# Mutations in a nanobody designed against a DUF4286 protein

The target was a DUF4286 domain-containing protein from Bacteroidota.

Target sequence: MAKIVYNVTILIENDVREEWLNWMNEHHVPDVMATGCFTESKVMKVLVDDPQAIATTYACHYVANSMGDYQSYVDNHAEKLRKEAVDRYGNKMNAFRTLLEVVE

Starting nanobody, numbered sequentially along the chain: QVQLVESGGGVVQPGRSLRLSCAASGFNIALNPIGWYRQAPGKQRELVASIDSALGSINYADSVKGRFTISRDNSKNTMYLQMNSLKPEDTAVYYCAKIDLDFGDEEFYWGQGTQVTVSS

Folding the sequences together gives this model.
């Protein structure tokens, strides 16, 4: 079965970036992993050359062993976990998602 | 609720300049892909210029490169299009747009449009 990468691209305003990153590492990513739907996670900063930017972009990858495991996340967990982020950061954060299949 | 209000259109002679404004509310222009589109009579709406907020890159249609400049003022939540060296072919209704991308699907939120007419 092909592994699935759930990629979340997050834009976060710089004035809350450090607090958001701490919340991601201490709470949100652990909560996503605790669902049991993913086996790996990685938070990465998107590298851009814009010293005037007021926001920073991150890519957060979660690896599921199958589409079925990803679908379980969507069915049982995703809405609550997404809402927690939206409630906390409001219009200082935006996110969009890409679903990827690992090809070898 | 997302709202976009264009202004600054008008009638000008070829070679002149106009500056369009797009006042946005209900979302943060710094965190969303946003752009200018135009529609001439009988044609489909086409991209003029856009800002990709995730990558910070700016894209222009080939027909306007070097003449048009997109910019934004985040403190006013307002996007601009500086249009220099206007040609009759630039005659169109100009729309600003917020573009939602999720799972590769595009969803557009449009303003009402502002008319730009370039004629001798």
């Amino acid at each position: 079965m092909a592994k699935i990468v759930y990629n979340v691209t997050i834009l976060i305003e710089n004035d809350v970036r450090e607090e958001w990153l701490n919340w991601m590492n201490e709470h949100h990513v652990p909560d996503v992993m605790a669902t049991g739907c993913f086996t790996e996670s990685k938070v990465m900063k998107v590298l851009v050359d814009d010293p005037q930017a007021i926001a920073t972009t991150y890519a957060c990858h979660y690896v599921a062993n199958s589409m079925g495991d990803y679908q379980s996340y969507v069915d049982n967990h995703a809405e609550k976990l997404r809402k927690e982020a939206v409630d906390r950061y409001g219009n200082k954060m935006n996110a969009f998602r890409t679903l990827l299949e690992v090809v070898e | 609720q997302v709202q976009l209000v264009e202004s600054g259109g008008g009638v000008v002679q070829p070679g002149r300049s106009l500056r369009l404004s797009c006042a946005a509310s209900g979302f943060n222009i710094a965190l969303n892909p946003i752009g200018w589109y135009r529609q001439a009579p009988g044609k489909q709406r086409e991209l003029v210029a856009s800002i990709d907020s995730a990558l910070g890159s700016i894209n222009y249609a080939d027909s306007v490169k070097g003449r048009f400049t997109i910019s934004r003022d985040n403190s006013k939540n307002t996007m601009y299009l500086q249009m220099n060296s206007l040609k009759p072919e630039d005659t169109a209704v100009y729309y600003c747009a917020k573009i939602d991308l999720d799972f590769g699907d595009e969803e557009f939120y449009w303003g009402q449009g502002t008319q730009v007419t370039v004629s001798s």

All structures and effects on binding were computed, not measured.

## Trial 1: A30D and L31D

Two CDR1 residues became aspartate. A30 had rested against target I54, while L31 had lain among target L11, E13, K92 and M93, its backbone hydrogen-bonded to target N94. Under these mutations, predicted binding was far worse, and the starting design remained the incumbent. The variant could not be placed reliably on the target. Carboxylates were probably ill-suited to a partly nonpolar site beside the acidic target E13, although this trial did not separate the two mutations.

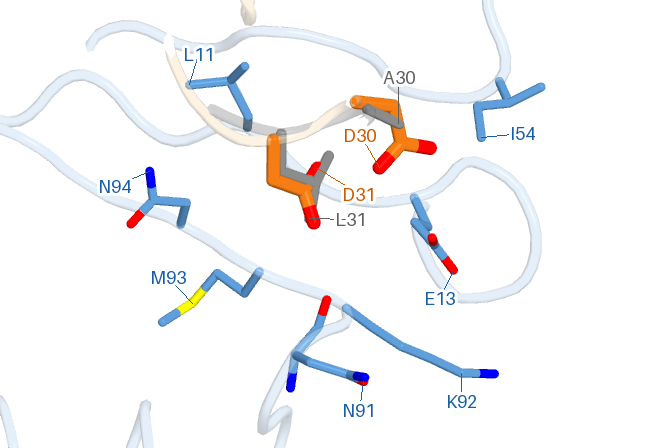
A30D and L31D laid onto the earlier pose, with old side chains in gray, new ones in orange and target residues, including L11, E13 and I54, in blue. The close-ups each come from a single predicted structure, whose polar contacts are dashed; only those that persist from model to model count as bonds in the text.

## Trial 2: N28S

Serine replaced N28 in CDR1, which had hydrogen-bonded to target E13 and the backbone of target N91. No net effect on predicted binding followed, and the mutation was not kept. The shorter serine only grazed those residues, suggesting that the bonds added little, as is common where water can take their place.

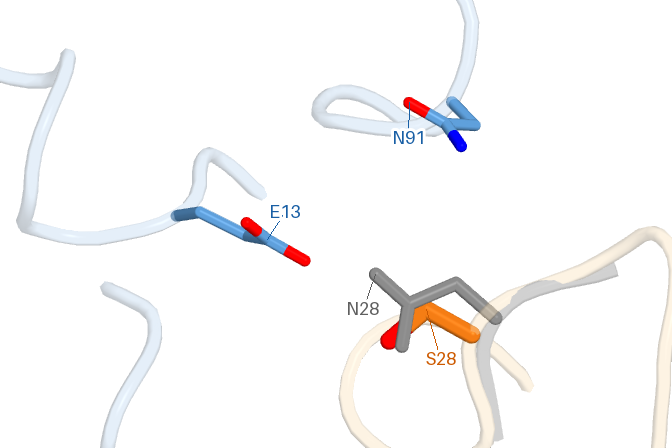
N28S beside target E13 and N91.

## Trial 3: L31F

Binder L31, which had nestled against target L11, E13, K92 and M93, became phenylalanine. Computed against the incumbent, the outcome was strongly negative for binding, and leucine stayed. No dependable binding pose emerged. Since phenylalanine is also hydrophobic, the site probably selected for size and shape, accepting a branched side chain more readily than a rigid ring.

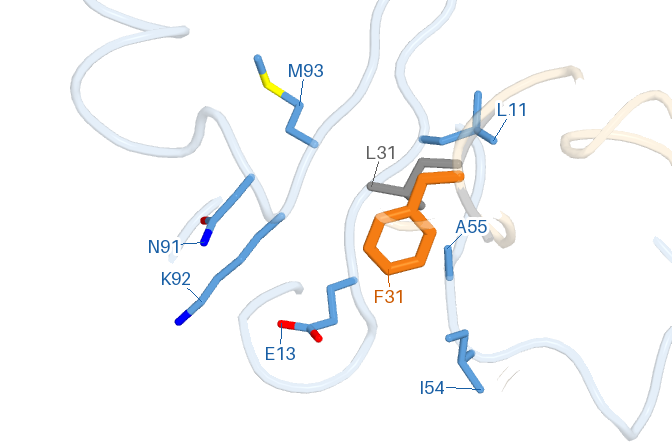
L31F among target L11, E13, K92 and M93.

## Trial 4: E107T

Threonine replaced E107, a CDR3 residue with no persistent target contact. The variant behaved in prediction much like the incumbent and was set aside. T107 also made no lasting contact, which probably explains why removing the charge mattered so little.

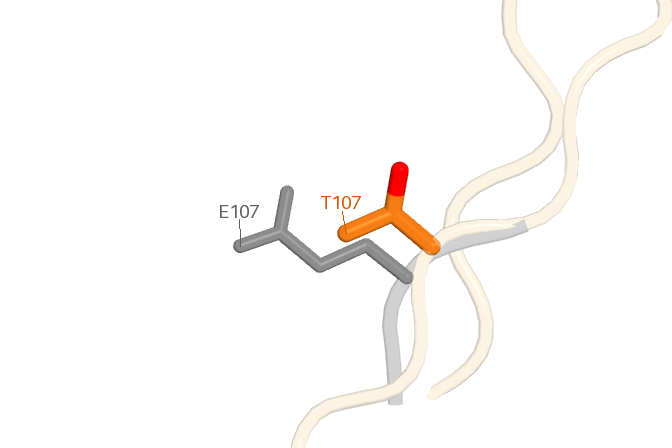
E107T, with no target residue near enough to be drawn.

## Trial 5: F103G

F103 in CDR3 became glycine. It had leaned on target Y6 and R97 and shared a backbone-to-backbone hydrogen bond with the latter. The predicted effect on binding was a reduction, so the incumbent stood. G103 preserved the hydrogen bond but lost the packing, implying that a side chain was useful here. Glycine may also have loosened the loop.

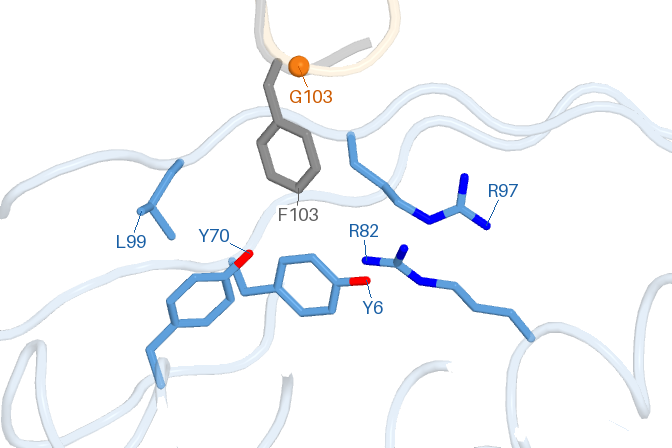
F103G near target Y6, R97 and L99.

## Trial 6: L55Y

Tyrosine replaced L55 in CDR2, which had only brushed target V46 and V48. The nanobody ended up with better predicted binding, and this variant became the incumbent. Y55 packed against target V46 and hydrogen-bonded to target T9. The larger side chain probably reached surface that leucine had left largely unused.

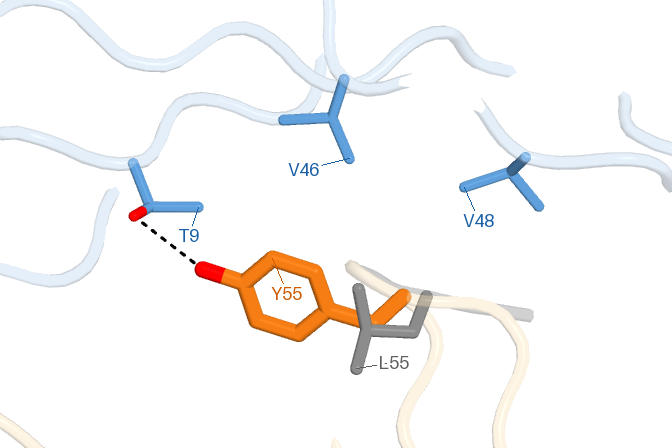
L55Y with target T9, V46 and V48.

## Trial 7: N28S

N28S was tested again, now alongside binder Y55. The asparagine had retained its hydrogen bonds to target E13 and the target N91 backbone. Under the mutation, modelled binding was essentially unaffected, and N28 was kept. Serine made only glancing contact with target E13, again suggesting that these bonds were dispensable.

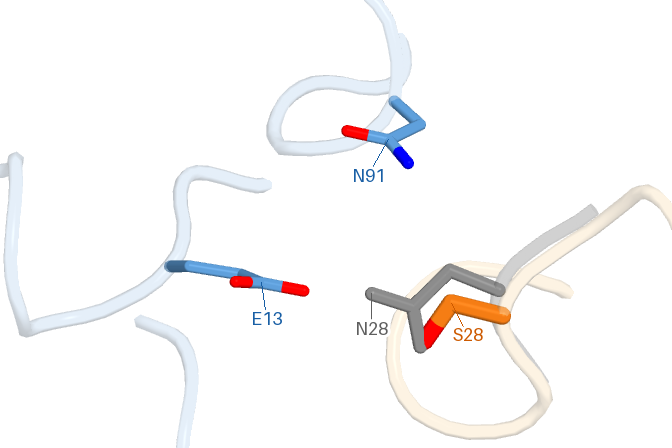
N28S next to target E13 and N91.

## Trial 8: L101I and F103L

CDR3 was changed at L101, which had skimmed target F96, and at F103, which had packed against target Y6, R97 and L99. An enhancement of predicted binding followed, and both mutations entered the incumbent. I101 remained marginal to the interface. L103 kept the backbone bond to target R97 and packed against target R97 and T98, while binder Y55 lost its bond to target T9. Leucine may have fitted this strand better than the ring did, but neither mutation could be credited individually.

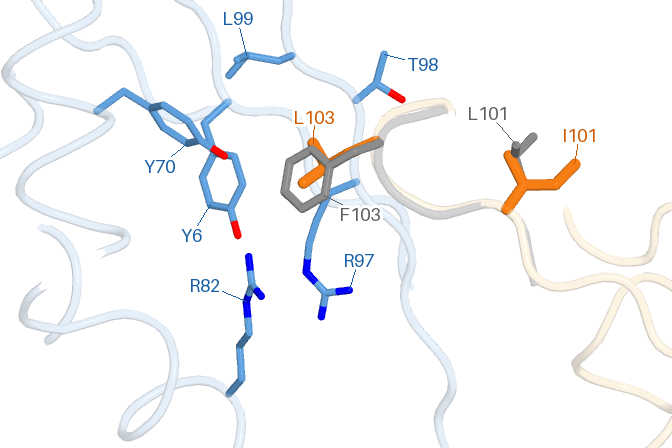
L101I and F103L with target Y6, R97, T98 and L99.

## Trial 9: N32D and G56R

N32 in CDR1, hydrogen-bonded to target N94, became aspartate, and G56 in CDR2, in faint contact with target V48, became arginine. Against the incumbent, the computed outcome was negative for binding, and neither mutation was retained.

D32 still bonded to target N94. R56 lay against target V48, formed a salt bridge with target D50 and hydrogen-bonded to the backbone of target A55. Binder L31 also gained packing with target N94, and binder Y55 regained its bond to target T9. These contacts did not explain the decline. The cost of desolvating new charges, or of losing a backbone conformation open to glycine, may have outweighed them.

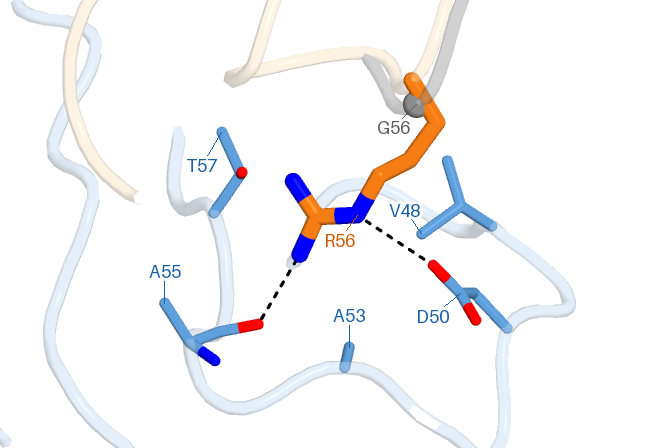
G56R near target V48, D50 and A55.

## Trial 10: A54G and L103W

Glycine replaced A54 in CDR2, and tryptophan replaced L103 in CDR3. The alanine had sat against target L11 and F96, its backbone bonded to target T57, and the leucine had contacted target R97 and T98. The variant behaved as a weaker binder in prediction and was dropped.

G54 kept its hydrogen bond but lost its packing. W103 retained the backbone bond and packed against target Y6 and R97, much as phenylalanine had. Elsewhere, binder L31 gained contact with target N94, and binder P33 and I101 with target F96. The missing methyl group, the bulkier ring or both could have caused the loss.

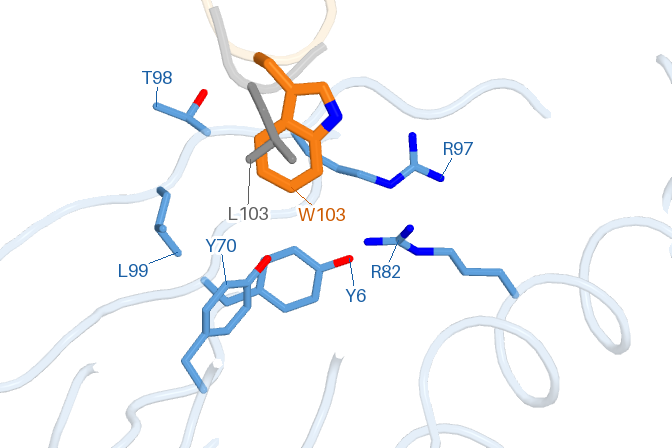
L103W with target Y6, R97, T98 and L99.

## Trial 11: A54P

Binder A54, which had touched target L11 and F96 and bonded to target T57, became proline. Judged against the incumbent, the effect was a large reduction in predicted binding, and alanine stayed. P54 kept only the contact with target L11, and binder Y55 lost the packing it had by then with target F96. Proline lacks an amide hydrogen and restricts the backbone, either of which could have broken the bond to target T57 and displaced the loop.

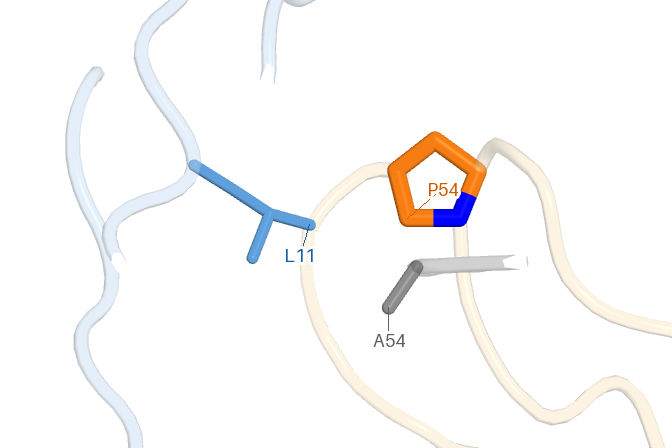
A54P beside target L11, with the old binder laid onto the new pose.

## Trial 12: S53P

Proline replaced S53 in CDR2, which had scarcely reached target L11 and T57. In the prediction, the nanobody ended up binding better, and P53 joined the incumbent. Its ring packed against target L11. A nonpolar side chain probably suited that leucine better than a hydroxyl did, and proline may also have steadied the loop in its bound shape.

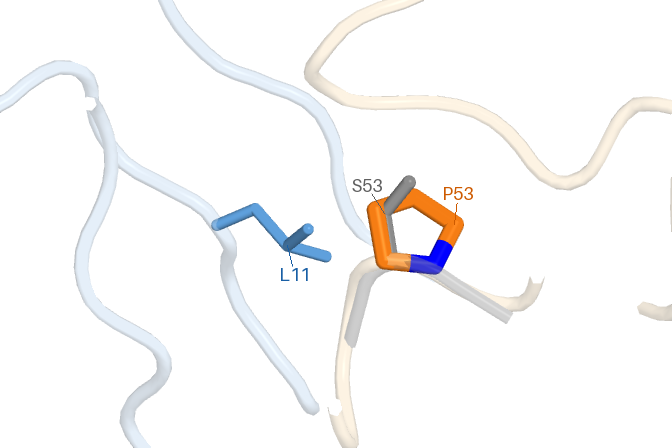
S53P beside target L11.

## Trial 13: L31D

Aspartate was introduced alone at binder L31, which had still been seated among target L11, E13, K92 and M93. Under L31D, predicted binding was far worse, and the incumbent was unchanged. The complex again had no reliable pose, so this mutation was damaging even without A30D. Lost hydrophobic packing and repulsion from target E13 were plausible causes.

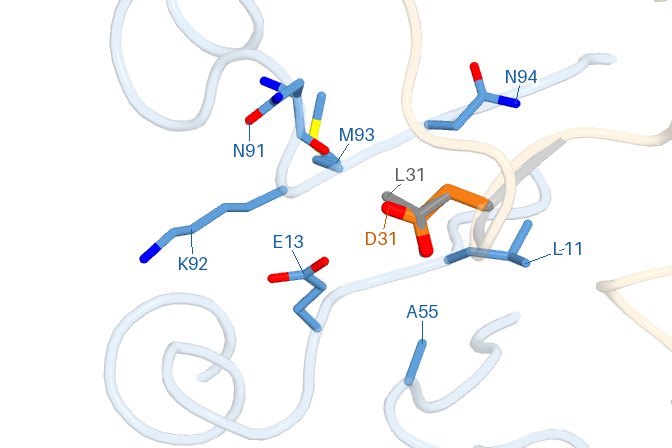
L31D laid onto the earlier pose, among target L11, E13, K92, M93 and N94.

## Trial 14: L103N

Binder L103, which had lain along target R97 and T98, was changed to the similarly sized but polar asparagine. Severe impairment of predicted binding followed, and leucine was retained.

N103 kept the backbone bond to target R97 and added a hydrogen bond to the backbone of target L99. Binder P33 gained contact with target F96, and binder Y55 bonded to target T9. However, binder A54 and Y55 both lost their packing with target F96, and binder D102 lost its bond to the target R97 backbone. As with glycine, the result suggested that position 103 needed nonpolar packing, for which hydrogen bonding was no substitute.

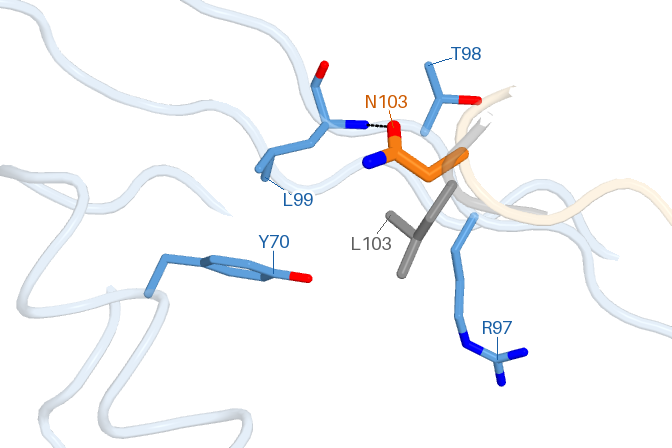
L103N with target R97, T98 and L99.

## Trial 15: A54Q

Glutamine replaced binder A54, whose methyl group had rested on target L11 and F96. Computed against the incumbent, the outcome was sharply negative for binding, and the mutation was discarded. Q54 kept the backbone bond to target T57 but packed against target T9 instead. Target F96 gained contact with binder P33 and lost it with binder Y55. The long polar side chain probably could not fit the space that alanine had occupied.

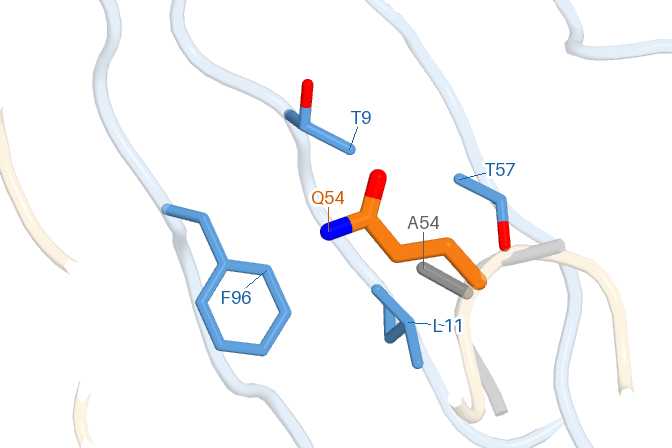
A54Q among target T9, L11, T57 and F96.

## Trial 16: L31R and A54S

Binder L31, in contact with target L11, E13, K92 and M93, became arginine, while binder A54, against target L11 and F96, became serine. The variant was predicted to be a badly compromised binder, and the incumbent stood.

R31 preserved the contacts of leucine, adding a salt bridge to target E13 and hydrogen bonds to the backbones of target N91 and M93. S54 kept its contacts with target T57 and F96 but lost target L11. Binder N28 and N32 lost their bonds to target N91 and N94, respectively. Burying polar groups at these sites may have cost more than the new bonds returned, although the share of each mutation was unresolved.

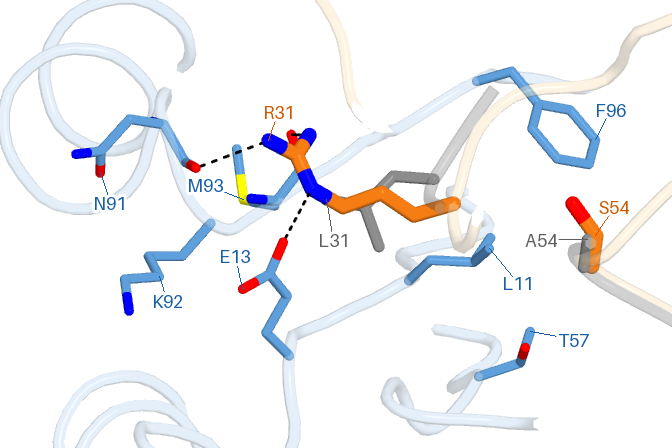
L31R and A54S with target L11, E13, T57, N91, M93 and F96.

## The final design and the preferences of the target

The best design carried S53P, L55Y, L101I and F103L. Its predicted binding was far better than that of the starting nanobody, and its interface was modelled with confidence.

Final sequence: QVQLVESGGGVVQPGRSLRLSCAASGFNIALNPIGWYRQAPGKQRELVASIDPAYGSINYADSVKGRFTISRDNSKNTMYLQMNSLKPEDTAVYYCAKIDIDLGDEEFYWGQGTQVTVSS

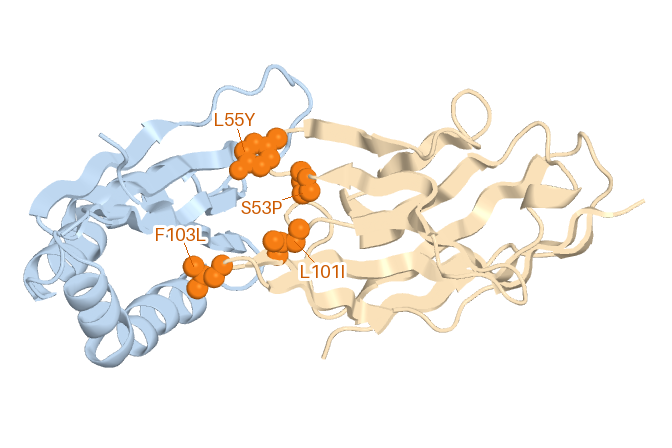
The final complex, with the target in pale blue, the binder in pale orange and side chains that differ from the start as orange spheres.

The predictions favored closely fitting, largely nonpolar side chains against the target's strands, supported by backbone hydrogen bonds. In CDR1, they favored leucine at position 31, among target L11, E13, K92 and M93. In CDR2, they favored proline at 53 against target L11, a small alanine at 54 against target L11 and F96, and tyrosine at 55 against target V46 and F96. The tyrosine's bond to target T9 was absent from the final design and appeared unnecessary.

In CDR3, the preference was for a hydrophobic residue at 103, with leucine doing best when introduced with I101. It lay along target R97 and T98, beside the salt bridge from binder D102 to target R97, whose contribution was not tested. Binder positions 28 and 107 tolerated the substitutions tried.

The predictions disfavored aspartate or phenylalanine at binder position 31, proline or glutamine at 54, and glycine or asparagine at 103. They also gave no support to adding charge for the sake of new contacts, since both variants that gained a salt bridge were predicted to bind less well than the incumbent.